Scientist: The target is the DUF6471 domain-containing protein from Pseudomonadota.
Target sequence: MAAKGKDWKAKVKGTLKAELKRQGLSYADLAERLSAIGVKDNELNIKNKINRGTFTAIFLFQCLEAIGCRTIHLENL
Starting binder, a nanobody, each chain numbered sequentially as shown: QVQLQESGGGLVQPGGSLRLSCAASGSVSKIYLAGWYRQAPGKQREPVAISFDEDDTAYAEPVKGRFTISRDNAQNKVYLQMNSLKPEDTAVYYCWLYQEDSDPESWGQGTQVTVSS

Backbone model:
Amino acid sequence: MAAKGKDWKAKVKGTLKAELKRQGLSYADLAERLSAIGVKDNELNIKNKINRGTFTAIFLFQCLEAIGCRTIHLENL
Amino acid sequence: QVQLQESGGGLVQPGGSLRLSCAASGSVSKIYLAGWYRQAPGKQREPVAISFDEDDTAYAEPVKGRFTISRDNAQNKVYLQMNSLKPEDTAVYYCWLYQEDSDPESWGQGTQVTVSS
Repeated sequence: MAAKGKDWKAKVKGTLKAELKRQGLSYADLAERLSAIGVKDNELNIKNKINRGTFTAIFLFQCLEAIGCRTIHLENL
Repeated sequence: QVQLQESGGGLVQPGGSLRLSCAASGSVSKIYLAGWYRQAPGKQREPVAISFDEDDTAYAEPVKGRFTISRDNAQNKVYLQMNSLKPEDTAVYYCWLYQEDSDPESWGQGTQVTVSS
């Protein structure tokens, strides 16, 4: 299979957005869950950060923890 | 490169309205995020309203129900309708555009909005 050019921003934000969609969670729901684990941020900042695809790995892991996602599959990228 | 030019700022009484406009020129792509940020004296620049897609917008909590962002993709313009203005809305308002390319983020020079009796 030919290697395609990788848009890593699209891959990382797509992974997080897909999991939110799979669980039926809004960005407001995510903000509430992040707050529950001590990560304070508002819905607009969270939505913007995710849609830009420039968030830190720390933020990604905080989101995955907050929504109870224990695994991601890199081979699907 | 993309250049952003804001207009429509000014002095207004509490309860009044203003409509900010932002004209984008240069290498504007079909797919971009567009929005408005503001910065009051002594405070950090903060997002106010962002258009993620034609029907996908979000607002900062203090402005929900009072401000409406819209865009005209054919003319590469972004608007912010600001109603029921309060003294707390006093700030320099910046147009912001984000597109996925080698220079993804663009800022306007800012337009002053002052809400004062």
Every statement here about binding, good or bad, comes from a score computed on a modelled interface; the structures are computed too, and nothing has been measured. The first design makes two substitutions in CDR2, phenylalanine 52 to leucine and threonine 57 to methionine. How does it fare?

Colleague: It is predicted to bind far worse than the starting design, which stays the best design so far. In the start, the binder's Phe52 lies against the target's Lys47, Asn48 and Asn51, while Thr57 only grazes Lys47. The variant has no reliable modelled pose, so its new contacts can't be read. Leucine has no aromatic ring to lay over those residues, which may matter, but the two changes were not separated.

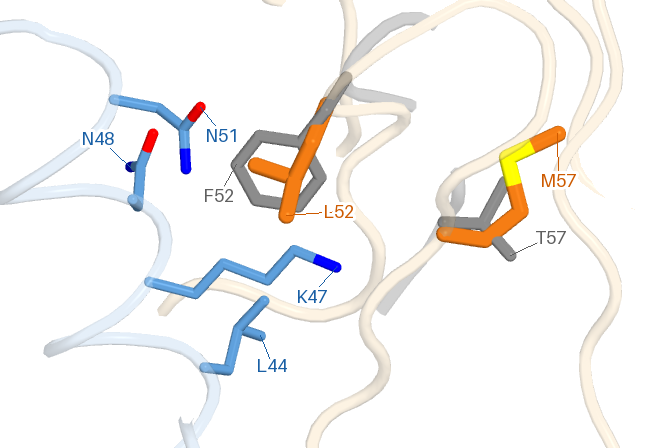
Close-up of phenylalanine 52 to leucine and threonine 57 to methionine, laid onto the earlier design's pose, with the old side chains gray, the new ones orange and the target's Leu44, Lys47, Asn48 and Asn51 blue. Throughout, dashed lines are the polar contacts of just the one model drawn; the description keeps to bonds found in a majority of the models.

Scientist: Next, leucine 33 to glycine in CDR1, with tyrosine 59 to proline at the end of CDR2?

Colleague: This one scores far below the best design so far, so neither substitution is kept. The binder's Leu33 rests on the target's Asn51, and Tyr59 makes slight contact with Leu44. Glycine has no side chain to offer Asn51, a likely part of the loss. The model gives no dependable pose, and proline's share remains unknown.

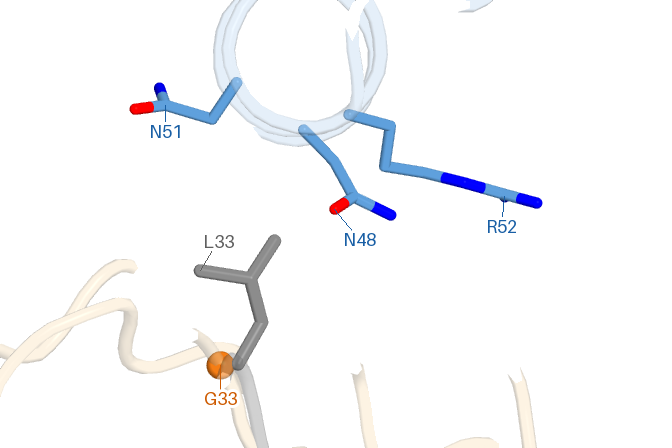
Close-up of leucine 33 to glycine, laid onto the earlier design's pose, with the target's Asn48, Asn51 and Arg52.

Scientist: And three together: phenylalanine 52 to leucine, tyrosine 59 to isoleucine, and tyrosine 98 to methionine in CDR3?

Colleague: The trio is predicted to destabilize the complex severely, and the starting design remains the one to build on. Besides the Phe52 contacts, it puts at risk those of the binder's Tyr98, which hydrogen-bonds to the target's Lys9 and to the backbone of Arg52, and also lies against Arg52. Methionine can't hydrogen-bond as tyrosine does, so those links are probably lost. The pose is too uncertain to confirm it.

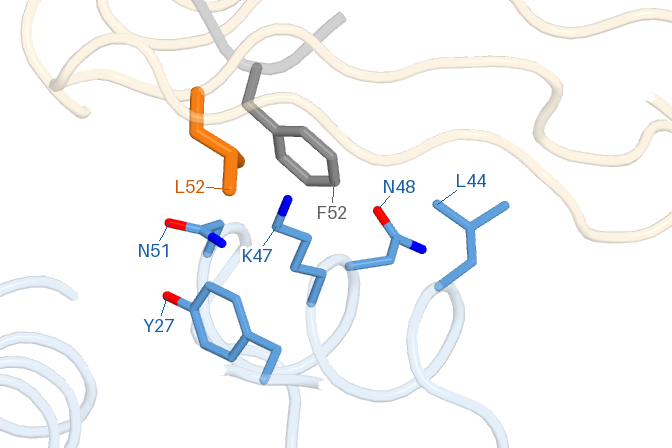
Close-up of phenylalanine 52 to leucine, with the target's Tyr27, Leu44, Lys47, Asn48 and Asn51.

Scientist: What about gentler changes, all in CDR2: isoleucine 50 to valine, phenylalanine 52 to tyrosine, and tyrosine 59 to phenylalanine?

Colleague: Even these are predicted to bind worse, though the drop is smaller than in the designs before, and none is carried forward. The binder's Ile50 sits against the target's Leu44 and Asn48. Valine is slightly smaller and may fill that spot less well. With no trustworthy pose, the loss can't be assigned to any one of the three.

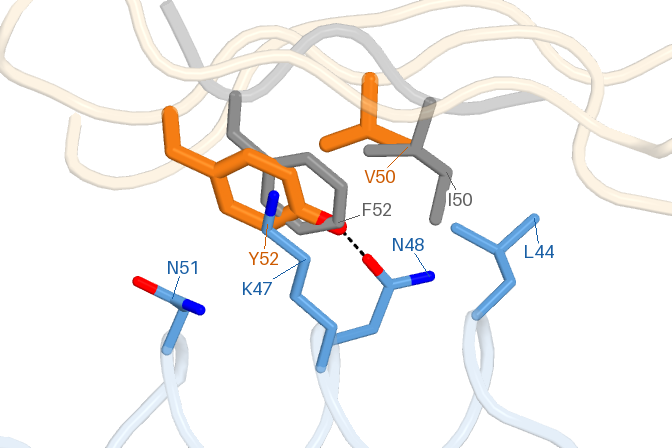
Close-up of phenylalanine 52 to tyrosine and isoleucine 50 to valine, with the target's Leu44, Lys47, Asn48 and Asn51.

Scientist: Now two arginines: leucine 33 to arginine and glutamate 105 to arginine, along with tyrosine 59 to isoleucine?

Colleague: That design scores far below the best so far, which is unchanged. In the start, the binder's Glu105, in CDR3, forms a salt bridge with the target's Arg52. Arginine there would set positive charge against positive charge, a plausible reason for much of the damage. The new pose is unclear, and the changes at 33 and 59 may contribute.

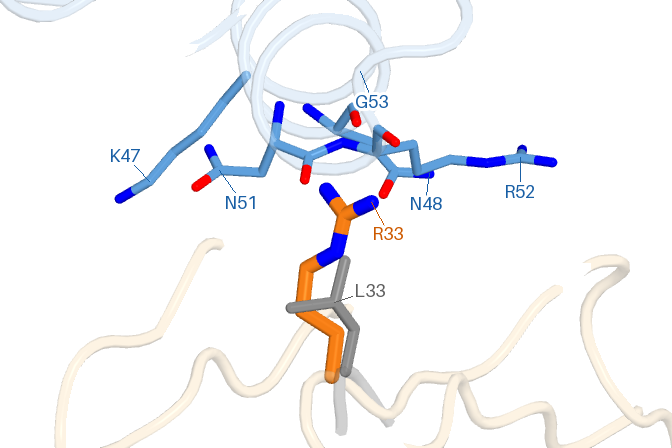
Close-up of leucine 33 to arginine, laid onto the earlier design's pose, with the target's Lys47, Asn48, Asn51, Arg52 and Gly53.

Scientist: Then leucine 33 to isoleucine, aspartate 56 to alanine in CDR2, and tryptophan 96 to tyrosine in CDR3?

Colleague: It is predicted to bind worse, and the starting design stands. The binder's Asp56 pairs with the target's Lys47 in a salt bridge, and Trp96 lies on Arg52. Alanine carries no charge, so the salt bridge must go, and that is a reasonable suspect. The model settles on no clear pose, so the other two changes can't be cleared or blamed.

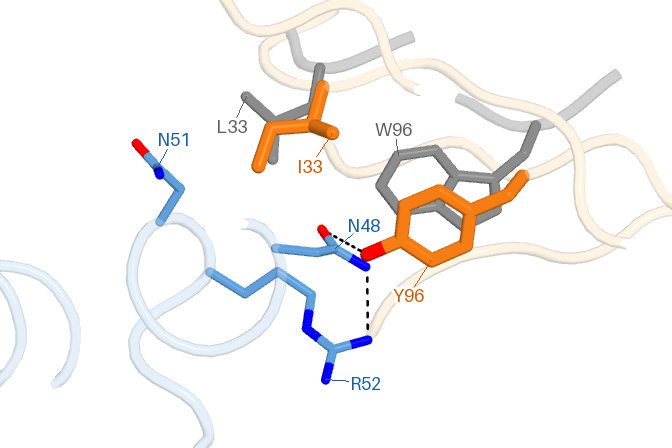
Close-up of leucine 33 to isoleucine and tryptophan 96 to tyrosine, with the target's Asn48, Asn51 and Arg52.

Scientist: Suppose an acid is added instead: alanine 58 to aspartate in CDR2, with valine 28 to isoleucine in CDR1 and phenylalanine 52 to tyrosine?

Colleague: This design too is predicted to bind worse, so nothing is kept. The binder's Ala58 lightly touches the target's Leu44 and Lys47, and Val28 has no lasting contact with the target. An acid near Lys47 sounds attractive, yet the prediction doesn't reward it in this company. Without a firm pose, the contacts don't explain why.

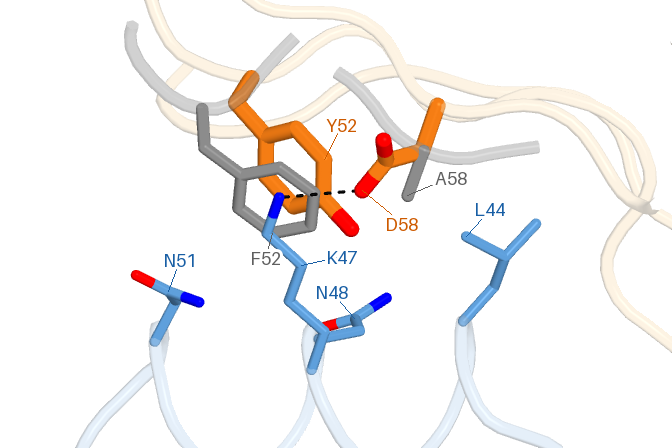
Close-up of phenylalanine 52 to tyrosine and alanine 58 to aspartate, with the target's Leu44, Lys47, Asn48 and Asn51.

Scientist: How about greasier side chains: phenylalanine 52 to isoleucine, tyrosine 98 to methionine and glutamate 105 to leucine?

Colleague: They are predicted to destabilize the complex by a wide margin, leaving the best design so far as it was. Each replaces a residue that touches the target: Phe52 over Lys47, Asn48 and Asn51, Tyr98 at Lys9 and Arg52, and Glu105 at Arg52. Leucine can't form Glu105's salt bridge, which probably costs something. No pose is sure enough to divide the loss.

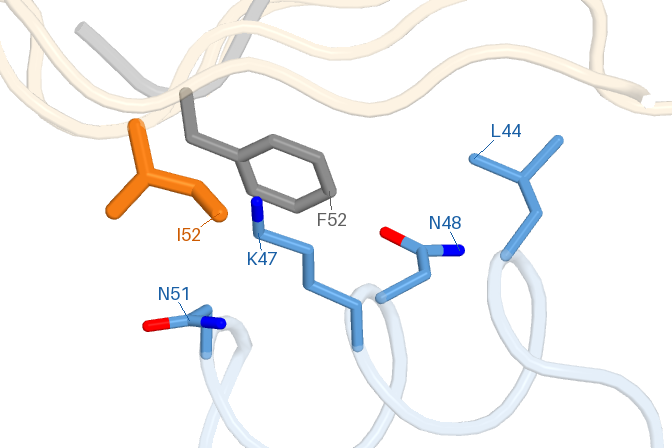
Close-up of phenylalanine 52 to isoleucine, with the target's Leu44, Lys47, Asn48 and Asn51.

Scientist: Two CDR3 substitutions next: tyrosine 98 to glutamate and glutamate 100 to threonine?

Colleague: The pair scores far below the best design so far and is dropped. The binder's Glu100 is in a mixed setting, with a salt bridge to the target's Lys13 but the like charge of Asp7 close by. Threonine removes the attraction along with the repulsion. At 98, glutamate brings charge but no aromatic ring for Arg52, perhaps the larger problem. The uncertain pose leaves that open.

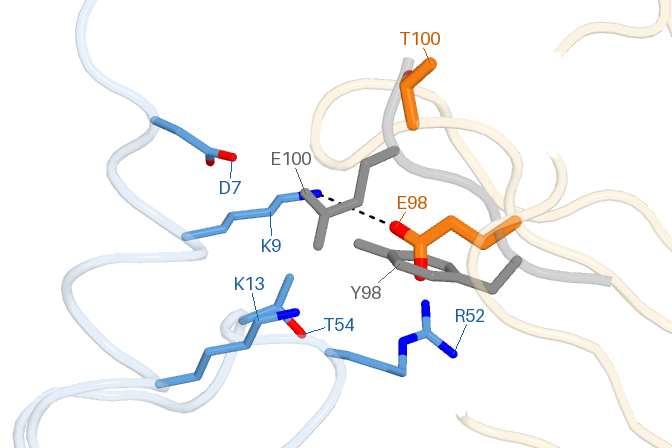
Close-up of tyrosine 98 to glutamate and glutamate 100 to threonine, with the target's Asp7, Lys9, Lys13, Arg52 and Thr54.

Scientist: And leucine 33 to glutamine, phenylalanine 52 to leucine and tryptophan 96 to leucine?

Colleague: Predicted binding is far worse again, and none of the three is carried on. Leu33, Phe52 and Trp96 of the binder cover the target's Asn51, Lys47, Asn48 and Arg52 between them. Two aromatic rings disappear at once, which likely thins that cover. The variant's own contacts can't be read with confidence.

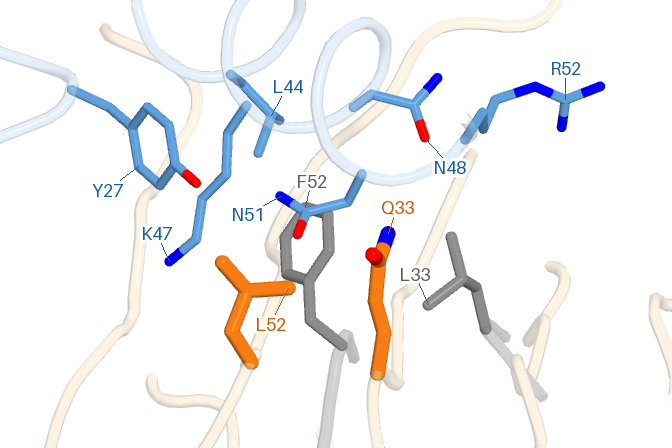
Close-up of phenylalanine 52 to leucine and leucine 33 to glutamine, with the target's Tyr27, Leu44, Lys47, Asn48, Asn51 and Arg52.

Scientist: What if the charges shift: aspartate 56 to glutamate and glutamate 100 to arginine, with tryptophan 96 to alanine?

Colleague: That is predicted to bind far worse, and the starting design is still the reference. Arginine at 100 might suit the target's Asp7, but it would face Lys13 with like charge. Alanine at 96 also gives up the large ring resting on Arg52, a likely cost. Glutamate keeps the charge of Asp56 but is longer, and its effect can't be isolated here, as the pose is unreliable.

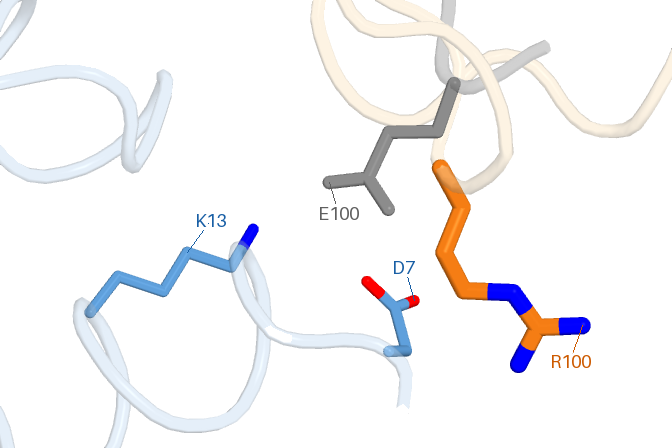
Close-up of glutamate 100 to arginine, with the target's Asp7 and Lys13.

Scientist: Then leucine 33 to proline, phenylalanine 52 to asparagine and tyrosine 98 to phenylalanine?

Colleague: The combination is predicted to bind worse, so the best design so far doesn't change. Phenylalanine keeps the ring of Tyr98 but not its hydroxyl, so the side chain can no longer hydrogen-bond to the target's Lys9 or to the backbone of Arg52. That probably hurts, though proline at 33 and the small, polar asparagine at 52 may hurt as well. The model offers no firm pose to decide.

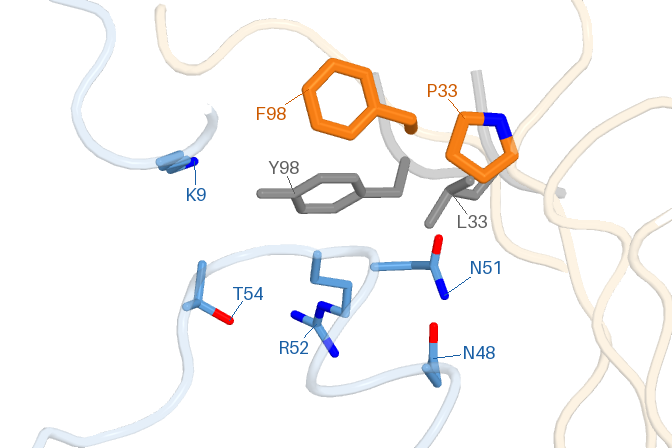
Close-up of tyrosine 98 to phenylalanine and leucine 33 to proline, laid onto the earlier design's pose, with the target's Lys9, Asn48, Asn51, Arg52 and Thr54.

Scientist: Would a larger ring do at 52? The design has phenylalanine 52 to tryptophan, tyrosine 59 to phenylalanine and tryptophan 96 to isoleucine.

Colleague: Not in this combination: it scores far below the best design so far. Tryptophan stays aromatic but may be too bulky for the place Phe52 holds against the target's Lys47, Asn48 and Asn51. Isoleucine at 96 also loses the ring over Arg52. Either could be responsible, and the pose is too vague to tell.

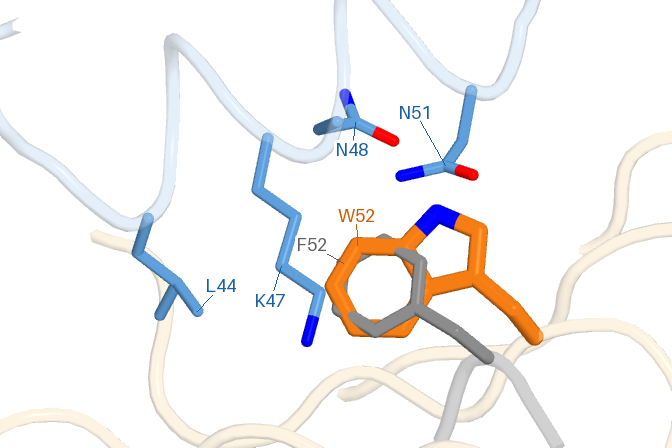
Close-up of phenylalanine 52 to tryptophan, with the target's Leu44, Lys47, Asn48 and Asn51.

Scientist: Leucine 33 to isoleucine and tryptophan 96 to tyrosine come up again, now with alanine 58 to serine and Asp56 left in place. What happens?

Colleague: This design is predicted to bind better, and all three substitutions are carried forward in a new best design. The binder's Ile33 still rests on the target's Asn51. Ser58 hydrogen-bonds to Lys47 and sits against Leu44, where alanine made only light contact. Tyr96 now hydrogen-bonds to Asn48 and Arg52. The gain probably reflects these added polar links, and it outweighs two losses: the salt bridge from Lys64 to the target's Glu43, and Tyr98's hydrogen bond to the backbone of Arg52. Which substitution matters most isn't known.

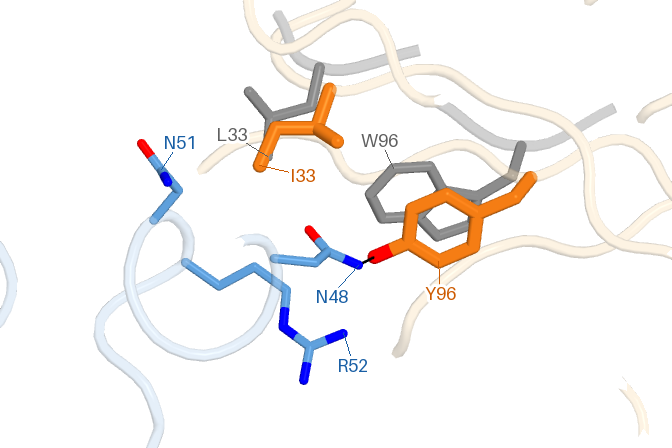
Close-up of leucine 33 to isoleucine and tryptophan 96 to tyrosine, with the target's Asn48, Asn51 and Arg52.

Scientist: From there, tyrosine 96 back to tryptophan, with valine 28 to isoleucine and alanine 34 to valine in CDR1?

Colleague: The return is predicted to bind worse, so Tyr96 stays. Trp96 lies against the target's Asn48 and Arg52 but has lost both of tyrosine's hydrogen bonds, a likely part of the drop. The binder's Tyr37 also loses its hydrogen bond to Asn45, and Ser58 its contact with Leu44. Residues 28 and 34 have no steady contact with the target before or after, so any effect of theirs isn't visible.

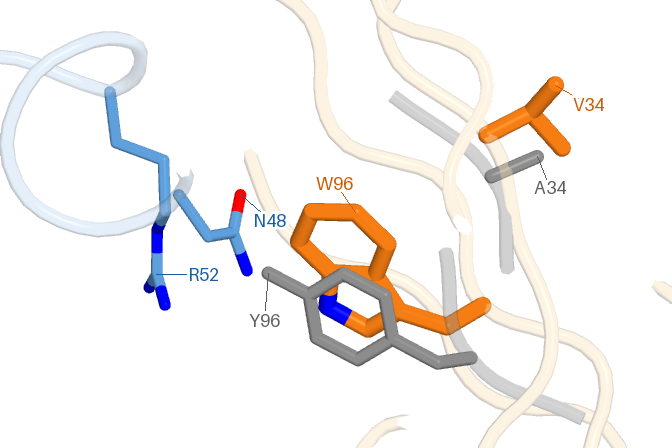
Close-up of tyrosine 96 to tryptophan and alanine 34 to valine, with the target's Asn48 and Arg52.

Scientist: Now glutamate 100 to aspartate and proline 104 to serine, both in CDR3?

Colleague: This pair is predicted to stabilize the complex, and both substitutions join the best design so far. In the previous best, the binder's Glu100 has only the like charge of the target's Asp7 nearby. Asp100 forms a salt bridge with Lys9, and its backbone hydrogen-bonds to the same lysine. The shorter acid probably suits this spot better. Residue 104 touches nothing steadily in either form, so its part is unclear.

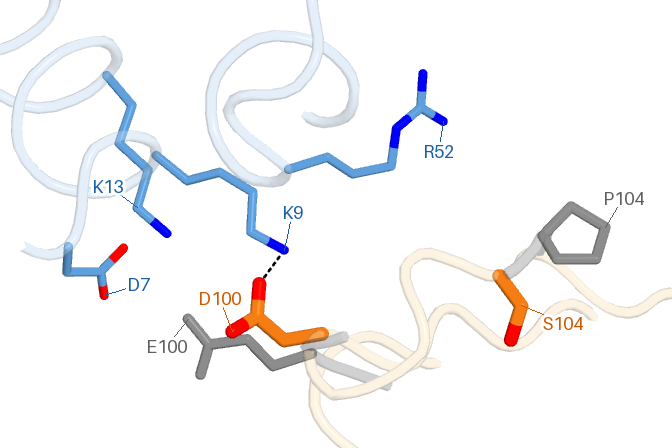
Close-up of glutamate 100 to aspartate and proline 104 to serine, with the target's Asp7, Lys9, Lys13 and Arg52.

Scientist: On that design, tyrosine 32 to aspartate in CDR1, phenylalanine 52 to tyrosine, and aspartate 103 to threonine in CDR3?

Colleague: It scores above the best design so far, and all three are kept. Tyr52 holds the same ground over the target's Lys47, Asn48 and Asn51, and adds a hydrogen bond to the backbone of Leu44. That extra bond may help, although the same substitution sat in two losing designs with other partners. Thr103 replaces a salt bridge to Lys9 with a hydrogen bond, and Tyr98 loses its own bond to that lysine. Residue 32 has no steady contact with the target, so its effect goes unexplained.

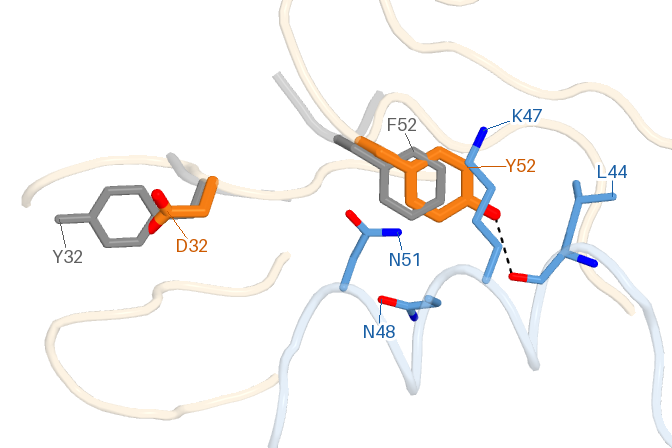
Close-up of phenylalanine 52 to tyrosine and tyrosine 32 to aspartate, with the target's Leu44, Lys47, Asn48 and Asn51.

Scientist: Which design finishes best, and what does this target want from a binder?

Colleague: The last one does, and it is predicted to bind far better than the start.
Final binder sequence: QVQLQESGGGLVQPGGSLRLSCAASGSVSKIDIAGWYRQAPGKQREPVAISYDEDDTSYAEPVKGRFTISRDNAQNKVYLQMNSLKPEDTAVYYCYLYQDDSTSESWGQGTQVTVSS

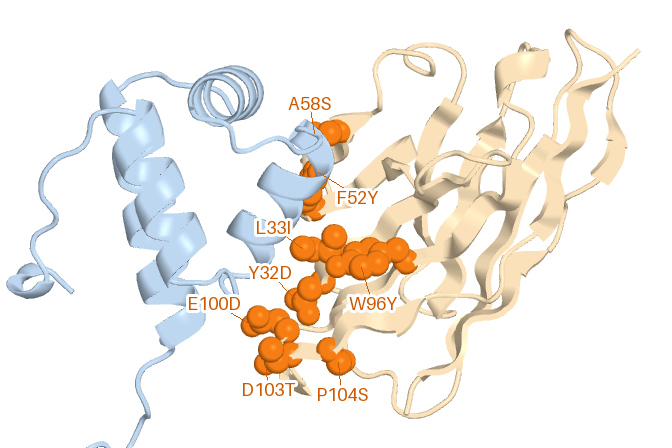
The whole final complex, with the target pale blue, the binder pale orange and the side chains that differ from the start shown as orange spheres.

Scientist: So which positions carry the interface, and what should each hold?

Colleague: The predictions favor an aromatic residue at 52, over the target's Lys47, Asn48 and Asn51. Phenylalanine serves and tyrosine can add a hydrogen bond, while every design with leucine, isoleucine, asparagine or tryptophan there lost. At 96 they favor tyrosine, which can bond to Asn48. At 98 tyrosine was never bettered, and it still lies on Arg52 in the final design. Position 33 seems to want a compact greasy residue against Asn51, leucine or isoleucine. Ile50 and the framework's Pro47 cover Leu44, and a small polar serine at 58 reaches Lys47.

Scientist: And the charges?

Colleague: The target shows Lys9, Lys47 and Arg52 here, so acids are favored opposite them: Asp100, Asp56 and Glu105 in turn. Placement matters, since Asp7 lies close to residue 100 and aspartate at 58 came only in a losing design. What to avoid, by these predictions, is arginine at 33, 100 or 105, loss of the acid at 56 or 105, and aliphatic side chains in place of the rings at 52, 96 and 98. Most of these changes were tried in groups, so each lesson is a lean, not a proof.